# Substitutions in a minibinder against a DUF4440 protein

A lone arginine supplies the only positive charge in this site on a DUF4440 domain-containing protein from Hyphomicrobiales. The rest includes acidic residues, a hydrophobic loop with two prolines, and a short helix.

Target sequence: MTSKTDFWDLEKHFWTDGPGFYRDNMSRNAIMVFPAPVGLLSGQEIIDGIDDAPGWDDIEFEDRRKLEHGKFTVLSYRAGGRRTDGDSYSALCSTSYYKEGGRWKLFSHQQAVA

Starting 79-residue minibinder: SDNDSPETRRTKRRLFRIELRIARKYKKAGDDEKLVESFKKLKSKLNAKDRKIFFRVLRIVLFFFFGPEKAAELVELVA

The predicted pose of the binder on its target:
Amino acid sequence: MTSKTDFWDLEKHFWTDGPGFYRDNMSRNAIMVFPAPVGLLSGQEIIDGIDDAPGWDDIEFEDRRKLEHGKFTVLSYRAGGRRTDGDSYSALCSTSYYKEGGRWKLFSHQQAVA
Amino acid sequence: SDNDSPETRRTKRRLFRIELRIARKYKKAGDDEKLVESFKKLKSKLNAKDRKIFFRVLRIVLFFFFGPEKAAELVELVA
Repeated sequence: MTSKTDFWDLEKHFWTDGPGFYRDNMSRNAIMVFPAPVGLLSGQEIIDGIDDAPGWDDIEFEDRRKLEHGKFTVLSYRAGGRRTDGDSYSALCSTSYYKEGGRWKLFSHQQAVA
Repeated sequence: SDNDSPETRRTKRRLFRIELRIARKYKKAGDDEKLVESFKKLKSKLNAKDRKIFFRVLRIVLFFFFGPEKAAELVELVA
């Protein structure tokens, strides 16, 4: 087993997977910021809001940057998402991960409409 | 928000469950008209306090299902 986490794979799962992945891989105290009028979401609102919601079928990350500092890893990227029903979405994003008990957990996430 | 009373948190969670089911059902069906009609019916059964919670939940749910532009359109139709 390697000790190196593939943060871009982890990030992709947050876009494509359901609430089970969030419960396992998101900090209980995580916060997210979405474009108005959604705005600031608490961890519980994130879990409740993605329950039964579709994930993205296809997601690409462009202009990817990663910064590692101690127990924090920060990603910034441009996301392009598509679903099989034709929905699409583009956003500038940042995500921070914090290492808790030997596991990397999503700690914060922000999206700005691009 | 972290400032929500226990009562508000319970209402919010209940409305999340209901509003997610409506959105999933009518997105699968491709039936925006029935989606809007179902949300209007739910709204009509709520007092003024719970309608504020309903709209916060609605904005979150529709954003996750439809993205920002279509969500805004659908919220306007429900309002």

All structures and binding outcomes here came from computation, and none was measured. Each candidate was built on the best design so far, called the template, and compared with it.

## K12R and F63V

Binder K12 formed a salt bridge with target E45, and F63, in the binder's third helix, lay against target F34, P35 and V38. The candidate came out far behind in the prediction and could not be placed reliably. Arginine keeps the charge, so the lost aromatic ring is the likelier cause, although the pair cannot settle that.

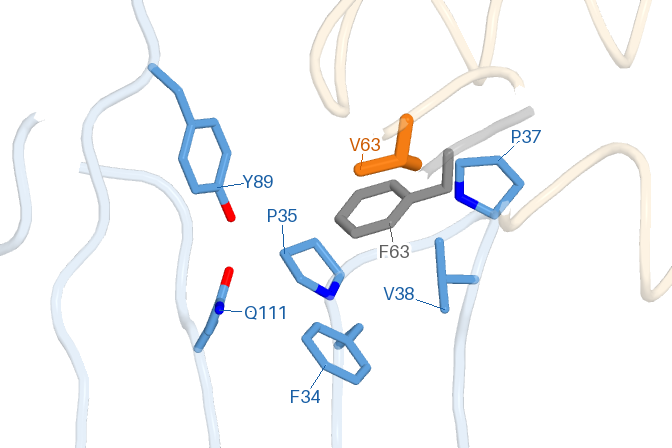
F63V beside target F34, P35, P37 and V38, with the old side chain gray, the new one orange and target residues blue. Throughout, dashed lines are the polar contacts of just the one model drawn; the description keeps to bonds found in a majority of the models.

## L20H and G67L

L20, in the binder's first helix, touched target D51, while loop residue G67 had no steady partner. This pair came out ahead in the prediction and became the template.

H20 hydrogen-bonded to the backbone of target D51, and L67 rested against target R83 and Y89. Binder P68 gained target P35, and A71 and V75 reached target P37, though binder K27 and F65 lost their interactions with R83. A polar ring beside an acidic loop and a new hydrophobic contact could both have helped.

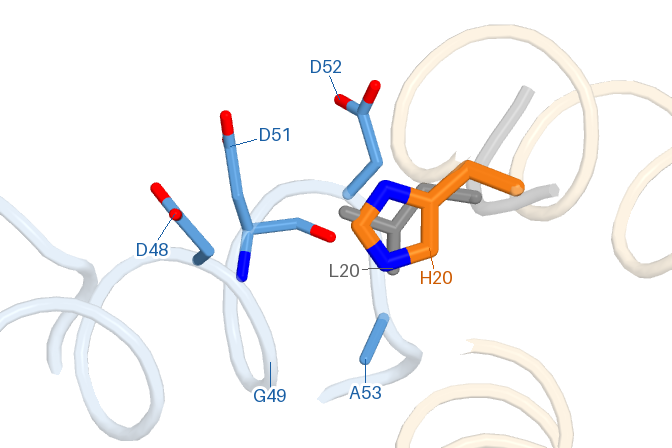
L20H beside target D48, G49, D51, D52 and A53.

## F16T and P68M

Binder F16 leaned on target D48, and P68, in the fourth helix, met target P35, Y89 and V113. The prediction put this candidate far behind, with no dependable binding arrangement. Threonine covers much less surface than phenylalanine and methionine lacks proline's rigidity, so either could have loosened the fit.

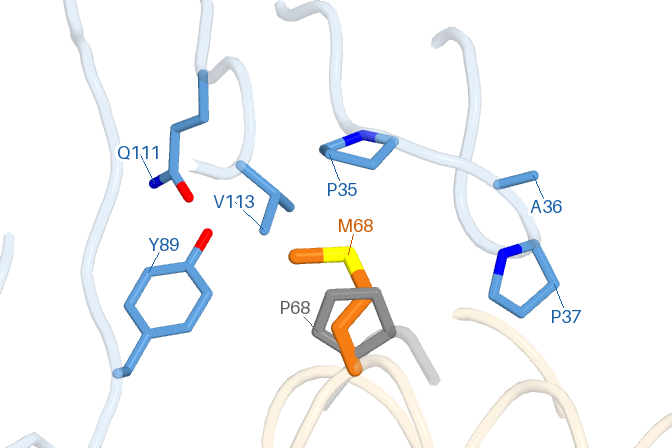
P68M near target P35, Y89 and V113.

## R56M and I60L

Binder R56 hydrogen-bonded to the backbone of target L40 and paired with target E45. One turn along the third helix, I60 touched target L41 and E45. The candidate fell far behind, and its position on the target was uncertain. Methionine can reproduce neither of arginine's polar interactions, which may have mattered more than the change in branching at 60.

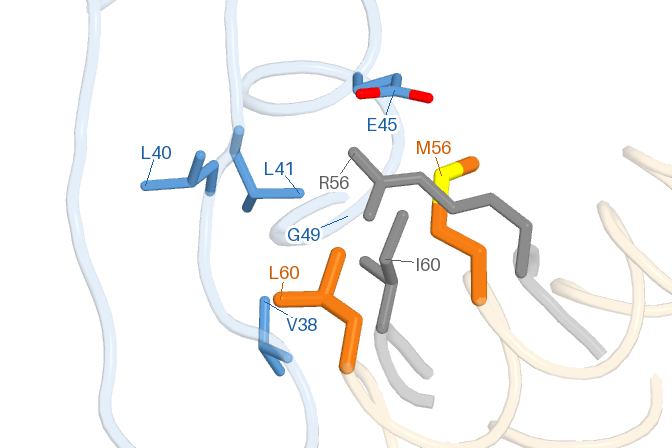
R56M and I60L laid onto the earlier design's pose, near target L40, L41 and E45.

## R56L and A72W

Binder R56 linked target L40 and E45, while A72 sat against target P37. Again the result was far behind in the prediction, without a trustworthy pose. Leucine removes the charge and side-chain hydrogen bonding, and tryptophan may be too bulky for a spot that alanine filled.

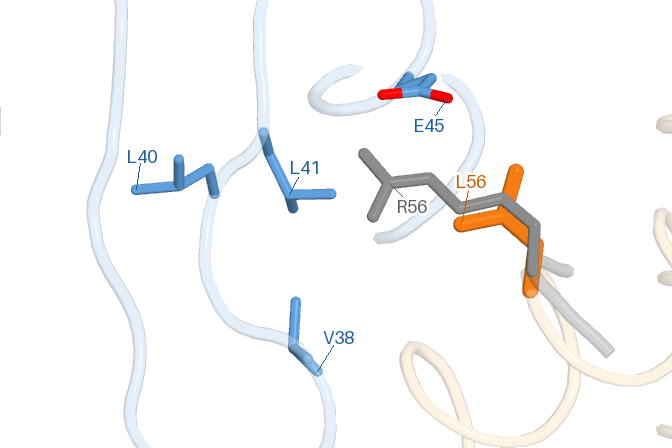
R56L laid onto the earlier design's pose, near target V38, L40, L41 and E45.

## K27R and I60V

Binder K27 made a salt bridge with target D85, and I60 contacted target L41 and E45. The candidate came out about level, so the template stayed.

R27 kept the salt bridge and reached target P54, but also approached the like charge of target R83. V60 retained only L41. Elsewhere, binder F65 regained its backbone hydrogen bond to R83 and V75 left target P37. Small gains and losses may have cancelled.

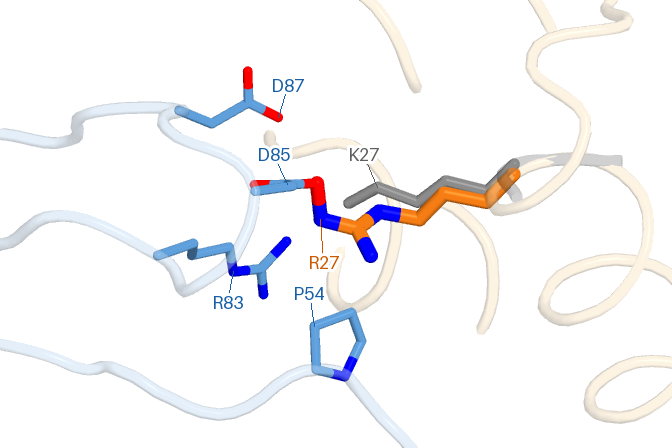
K27R among target P54, R83, D85 and D87.

## D2S and F63V

D2, near the binder's N terminus, only grazed target S42 and G43, whereas F63 covered target F34, P35 and V38. In the prediction, the pair landed far behind.

S2 had no steady contact, V63 held only V38, and binder A71 and V75 came away from target P37. F63V had now fared badly with two different partners, which suggests that valine is too small to span this hydrophobic loop.

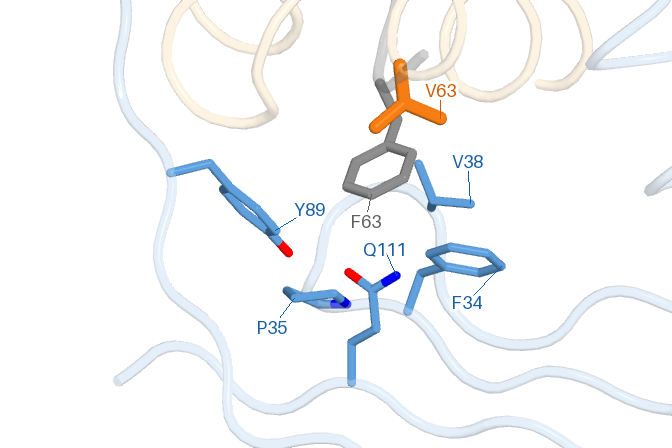
F63V beside target F34, P35 and V38.

## R59I and A72L

Binder R59 and A72 both touched target P37, from the third and fourth helices respectively. This candidate finished far behind, and no convincing complex emerged. Arginine's flexible chain can drape over a proline in a way that branched isoleucine may not, and leucine could have crowded the same spot.

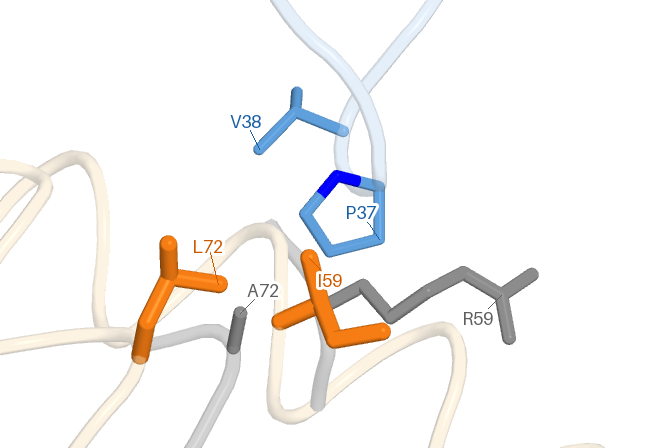
R59I and A72L around target P37 and V38.

## F63L and F64V

Binder F63 lay on the target's proline loop. Its neighbor F64 contacted target F34, L41, G49 and I50, with a backbone hydrogen bond to target R83. The prediction left the candidate far behind and its placement unresolved. Both replacements are hydrophobic, so the missing ring size and shape probably mattered.

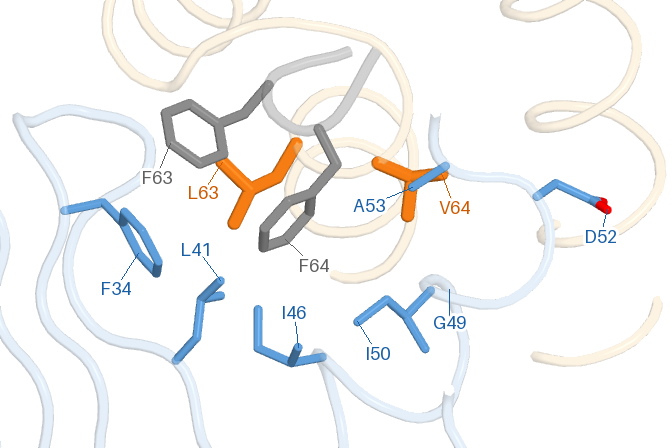
F64V and F63L near target F34, L41, G49 and I50.

## F63Q and L67Q

Binder F63 met target F34, P35 and V38, and L67 met target R83 and Y89. The double glutamine came out far behind, with no reliable docking. Amides need hydrogen-bond partners when buried, and these largely nonpolar surfaces probably offered too few.

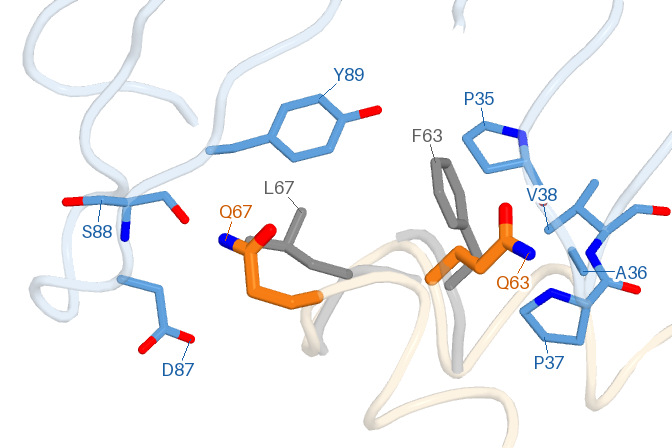
F63Q and L67Q laid onto the earlier design's pose, near target P35, V38 and Y89.

## F55M and A72T

F55, in the binder's third helix, had no steady target contact, while A72 touched target P37. The prediction placed this candidate ahead, and both substitutions were carried forward.

M55 also stayed off the target, and T72 only brushed target A36 and P37. Binder F63 gained P37, while K27 moved near target R83 again. A subtle shift in helix packing is possible, but the contacts do not clearly explain the gain.

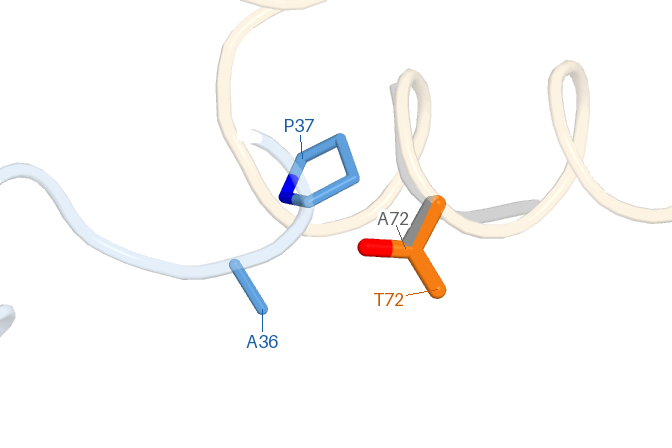
A72T beside target A36 and P37.

## F16K and H20Q

Binder F16 lay over target D48 and G49, and H20 hydrogen-bonded to the backbone of target G49 and D51. The candidate dropped far behind in the prediction.

K16 formed a salt bridge with target D51, but Q20 merely skimmed target D52. Binder K12 and R24 lost their salt bridges to target E45 and D52, and binder E19 came near the like charge of D51. Glycine leaves backbone exposed for a flat ring to cover, and a new ion pair apparently could not replace that fit.

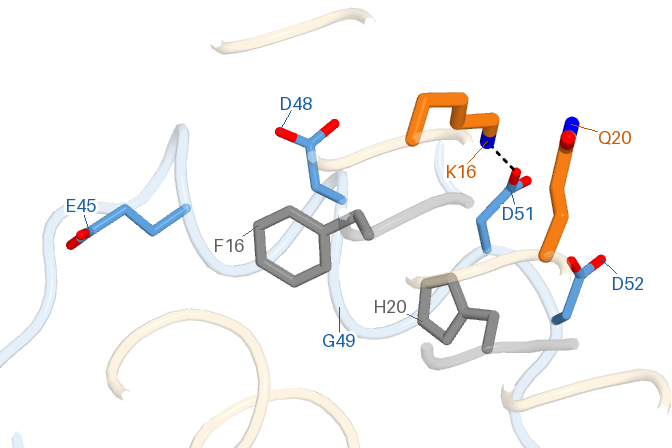
F16K and H20Q near target E45, D48, G49, D51 and D52.

## R56V and R59F

Binder R56 hydrogen-bonded to the backbone of target V38 and L40 and paired with target E45, while R59 touched target P37. This pair also came out far behind.

V56 had no steady contact. F59 still met P37, but binder F63, A71 and V75 all lost it. The short valine removed a polar anchor, and the new ring may have displaced its neighbors.

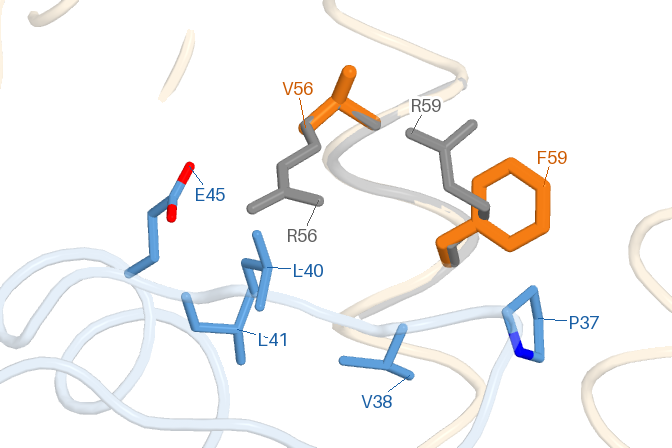
R56V and R59F near target P37, V38, L40 and E45.

## R9M and R24H

In the binder's first helix, R9 had no steady partner and R24 formed a salt bridge with target D52. The predicted result was far behind the template, with no well-defined pose. Histidine is shorter and usually neutral, so it probably could not keep the bridge. Removing two positive charges may also have reduced attraction to this acidic site.

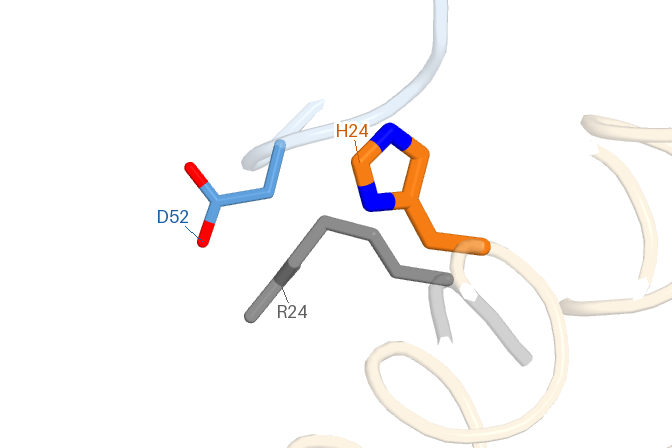
R24H beside target D52.

## F39L and F65H

F39, in the binder's second helix, made no steady target contact, and F65 rested on target A53 and P54. Together these substitutions came out ahead in the prediction, giving a new template.

L39 remained off the target, and H65 touched the same residues as F65, so the contacts leave the gain unexplained. Histidine might suit the polar surroundings better, or L39 might have altered the binder's internal packing.

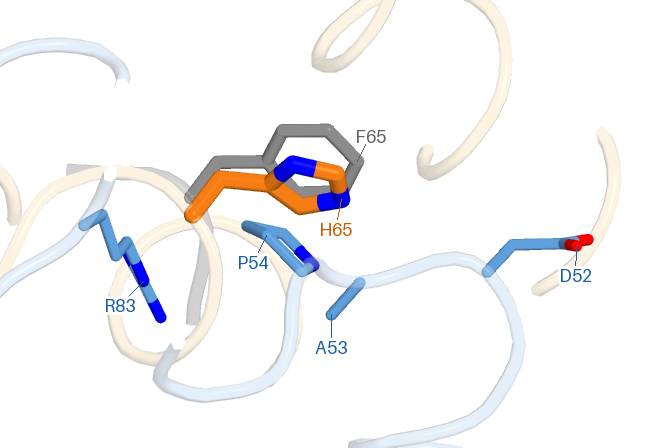
F65H near target D52, A53, P54 and R83.

## K12G and A71P

Binder K12 paired with target E45, and A71 touched target P37. The candidate trailed far behind in the prediction.

G12 had no steady contact. P71 kept P37, but binder F63 lost it and binder P68 lost target P35. Beyond removing a salt bridge, the pair put poor helix formers into two helices, which may have disturbed the binding face.

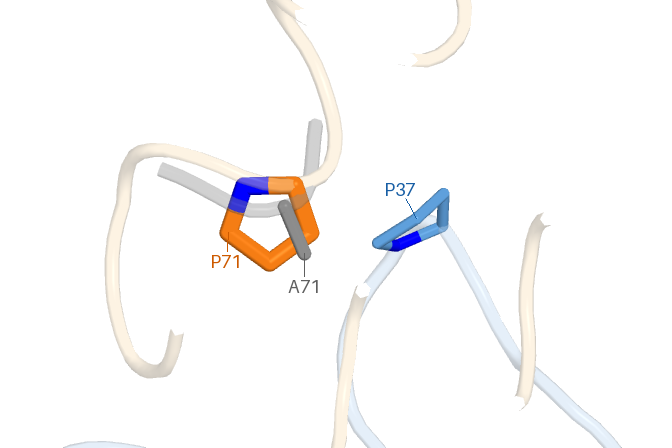
A71P beside target P37.

## F16R and F63W

Binder F16 covered target D48 and G49, and F63 spanned target F34, P35, P37 and V38. The prediction had this candidate far behind.

R16 hydrogen-bonded to the backbone of D48 and paired with target D51, but left G49. W63 reached target R83 and Y89 while giving up P37. Binder K12 lost target E45, and H20 lost its hydrogen bond to D48. The new side chains found extra partners, but seemingly at the expense of the existing fit.

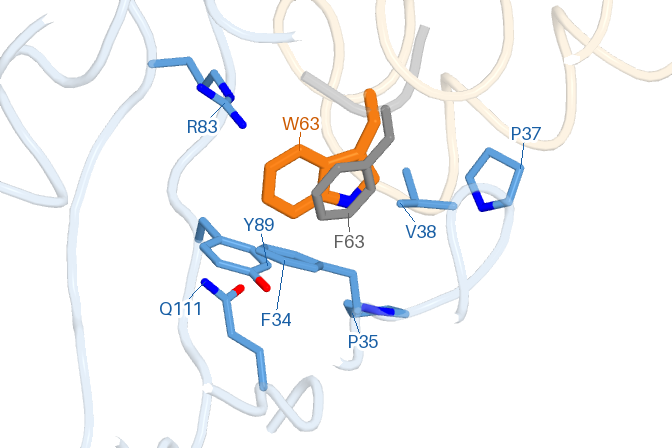
F63W among target F34, P35, P37, V38, R83 and Y89.

## R13Y and I60V

Binder R13 touched target Q44, and I60 touched target L41 and E45. The prediction showed essentially no change, and the template was retained.

Y13 made only glancing contact with target D48, V60 kept L41, and binder R56 added a hydrogen bond to the backbone of target V38. With I60V in a second level result, valine appeared adequate there.

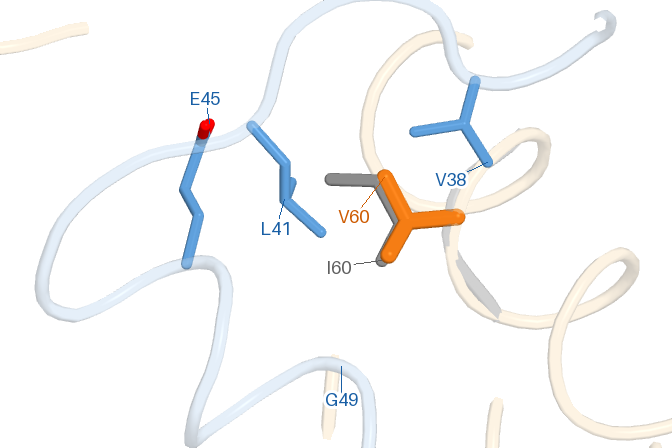
I60V near target V38, L41, E45 and G49.

## R56Y and I60L

Binder R56 engaged the backbone of target L40 and the charge of target E45, while I60 met target L41 and E45. The candidate came out far behind in the prediction.

Y56 scarcely reached E45, L60 kept only L41, and binder K12 lost its bridge to E45 too. V60 had given up the same contact as L60 without evident harm, which points toward the missing arginine, though I60L was never tried alone.

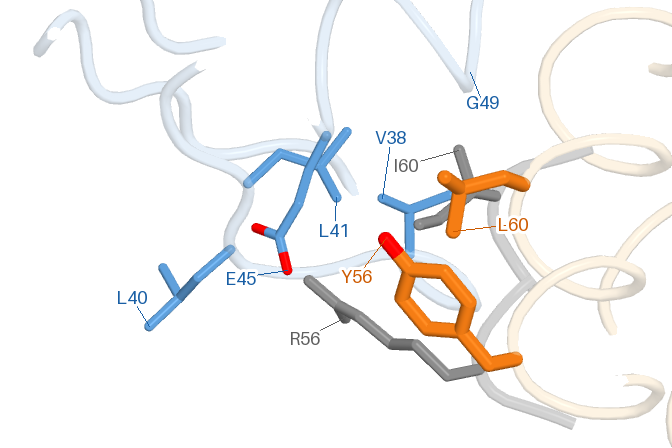
I60L and R56Y near target L40, L41 and E45.

## The overall best design

The best design was the F39L and F65H candidate, which also carried L20H, G67L, F55M and A72T. It came out far ahead of the start in the prediction, with a confidently modelled interface.

Final sequence: SDNDSPETRRTKRRLFRIEHRIARKYKKAGDDEKLVESLKKLKSKLNAKDRKIFMRVLRIVLFFHFLPEKATELVELVA

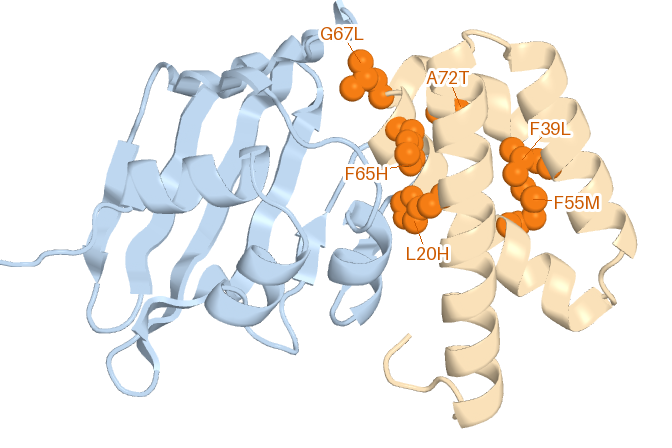
The final complex, with the target pale blue, the binder pale orange and side chains that differ from the start as orange spheres.

## What this target wants

Substitutions always came in pairs, so preferences at single positions are inferences. The predictions favor a hydrophobic center, with binder F63 on target F34, P35, P37 and V38, and binder F64 against target F34, L41, G49 and I50. Binder L67 and P68 extend it to target Y89, and isoleucine or valine at 60 covers target L41.

Around that center, they favor binder R56 for target E45 and the L40 backbone, supported by binder K12, and a positive side chain at 27 for target D85. Rings suit the stretch from target D48 to P54: binder F16 for flat packing, H20 for backbone hydrogen bonds, and H65 against A53 and P54. Near target P37, they favor keeping binder R59 and A71, with a small residue such as threonine at 72.

The predictions argue against replacing binder R56 or F63, shrinking F64, adding bulk at 72, or putting glycine at 12 and proline at 71. They also discourage swapping F16 for a positive residue, even though the target is acidic there and a new salt bridge can form.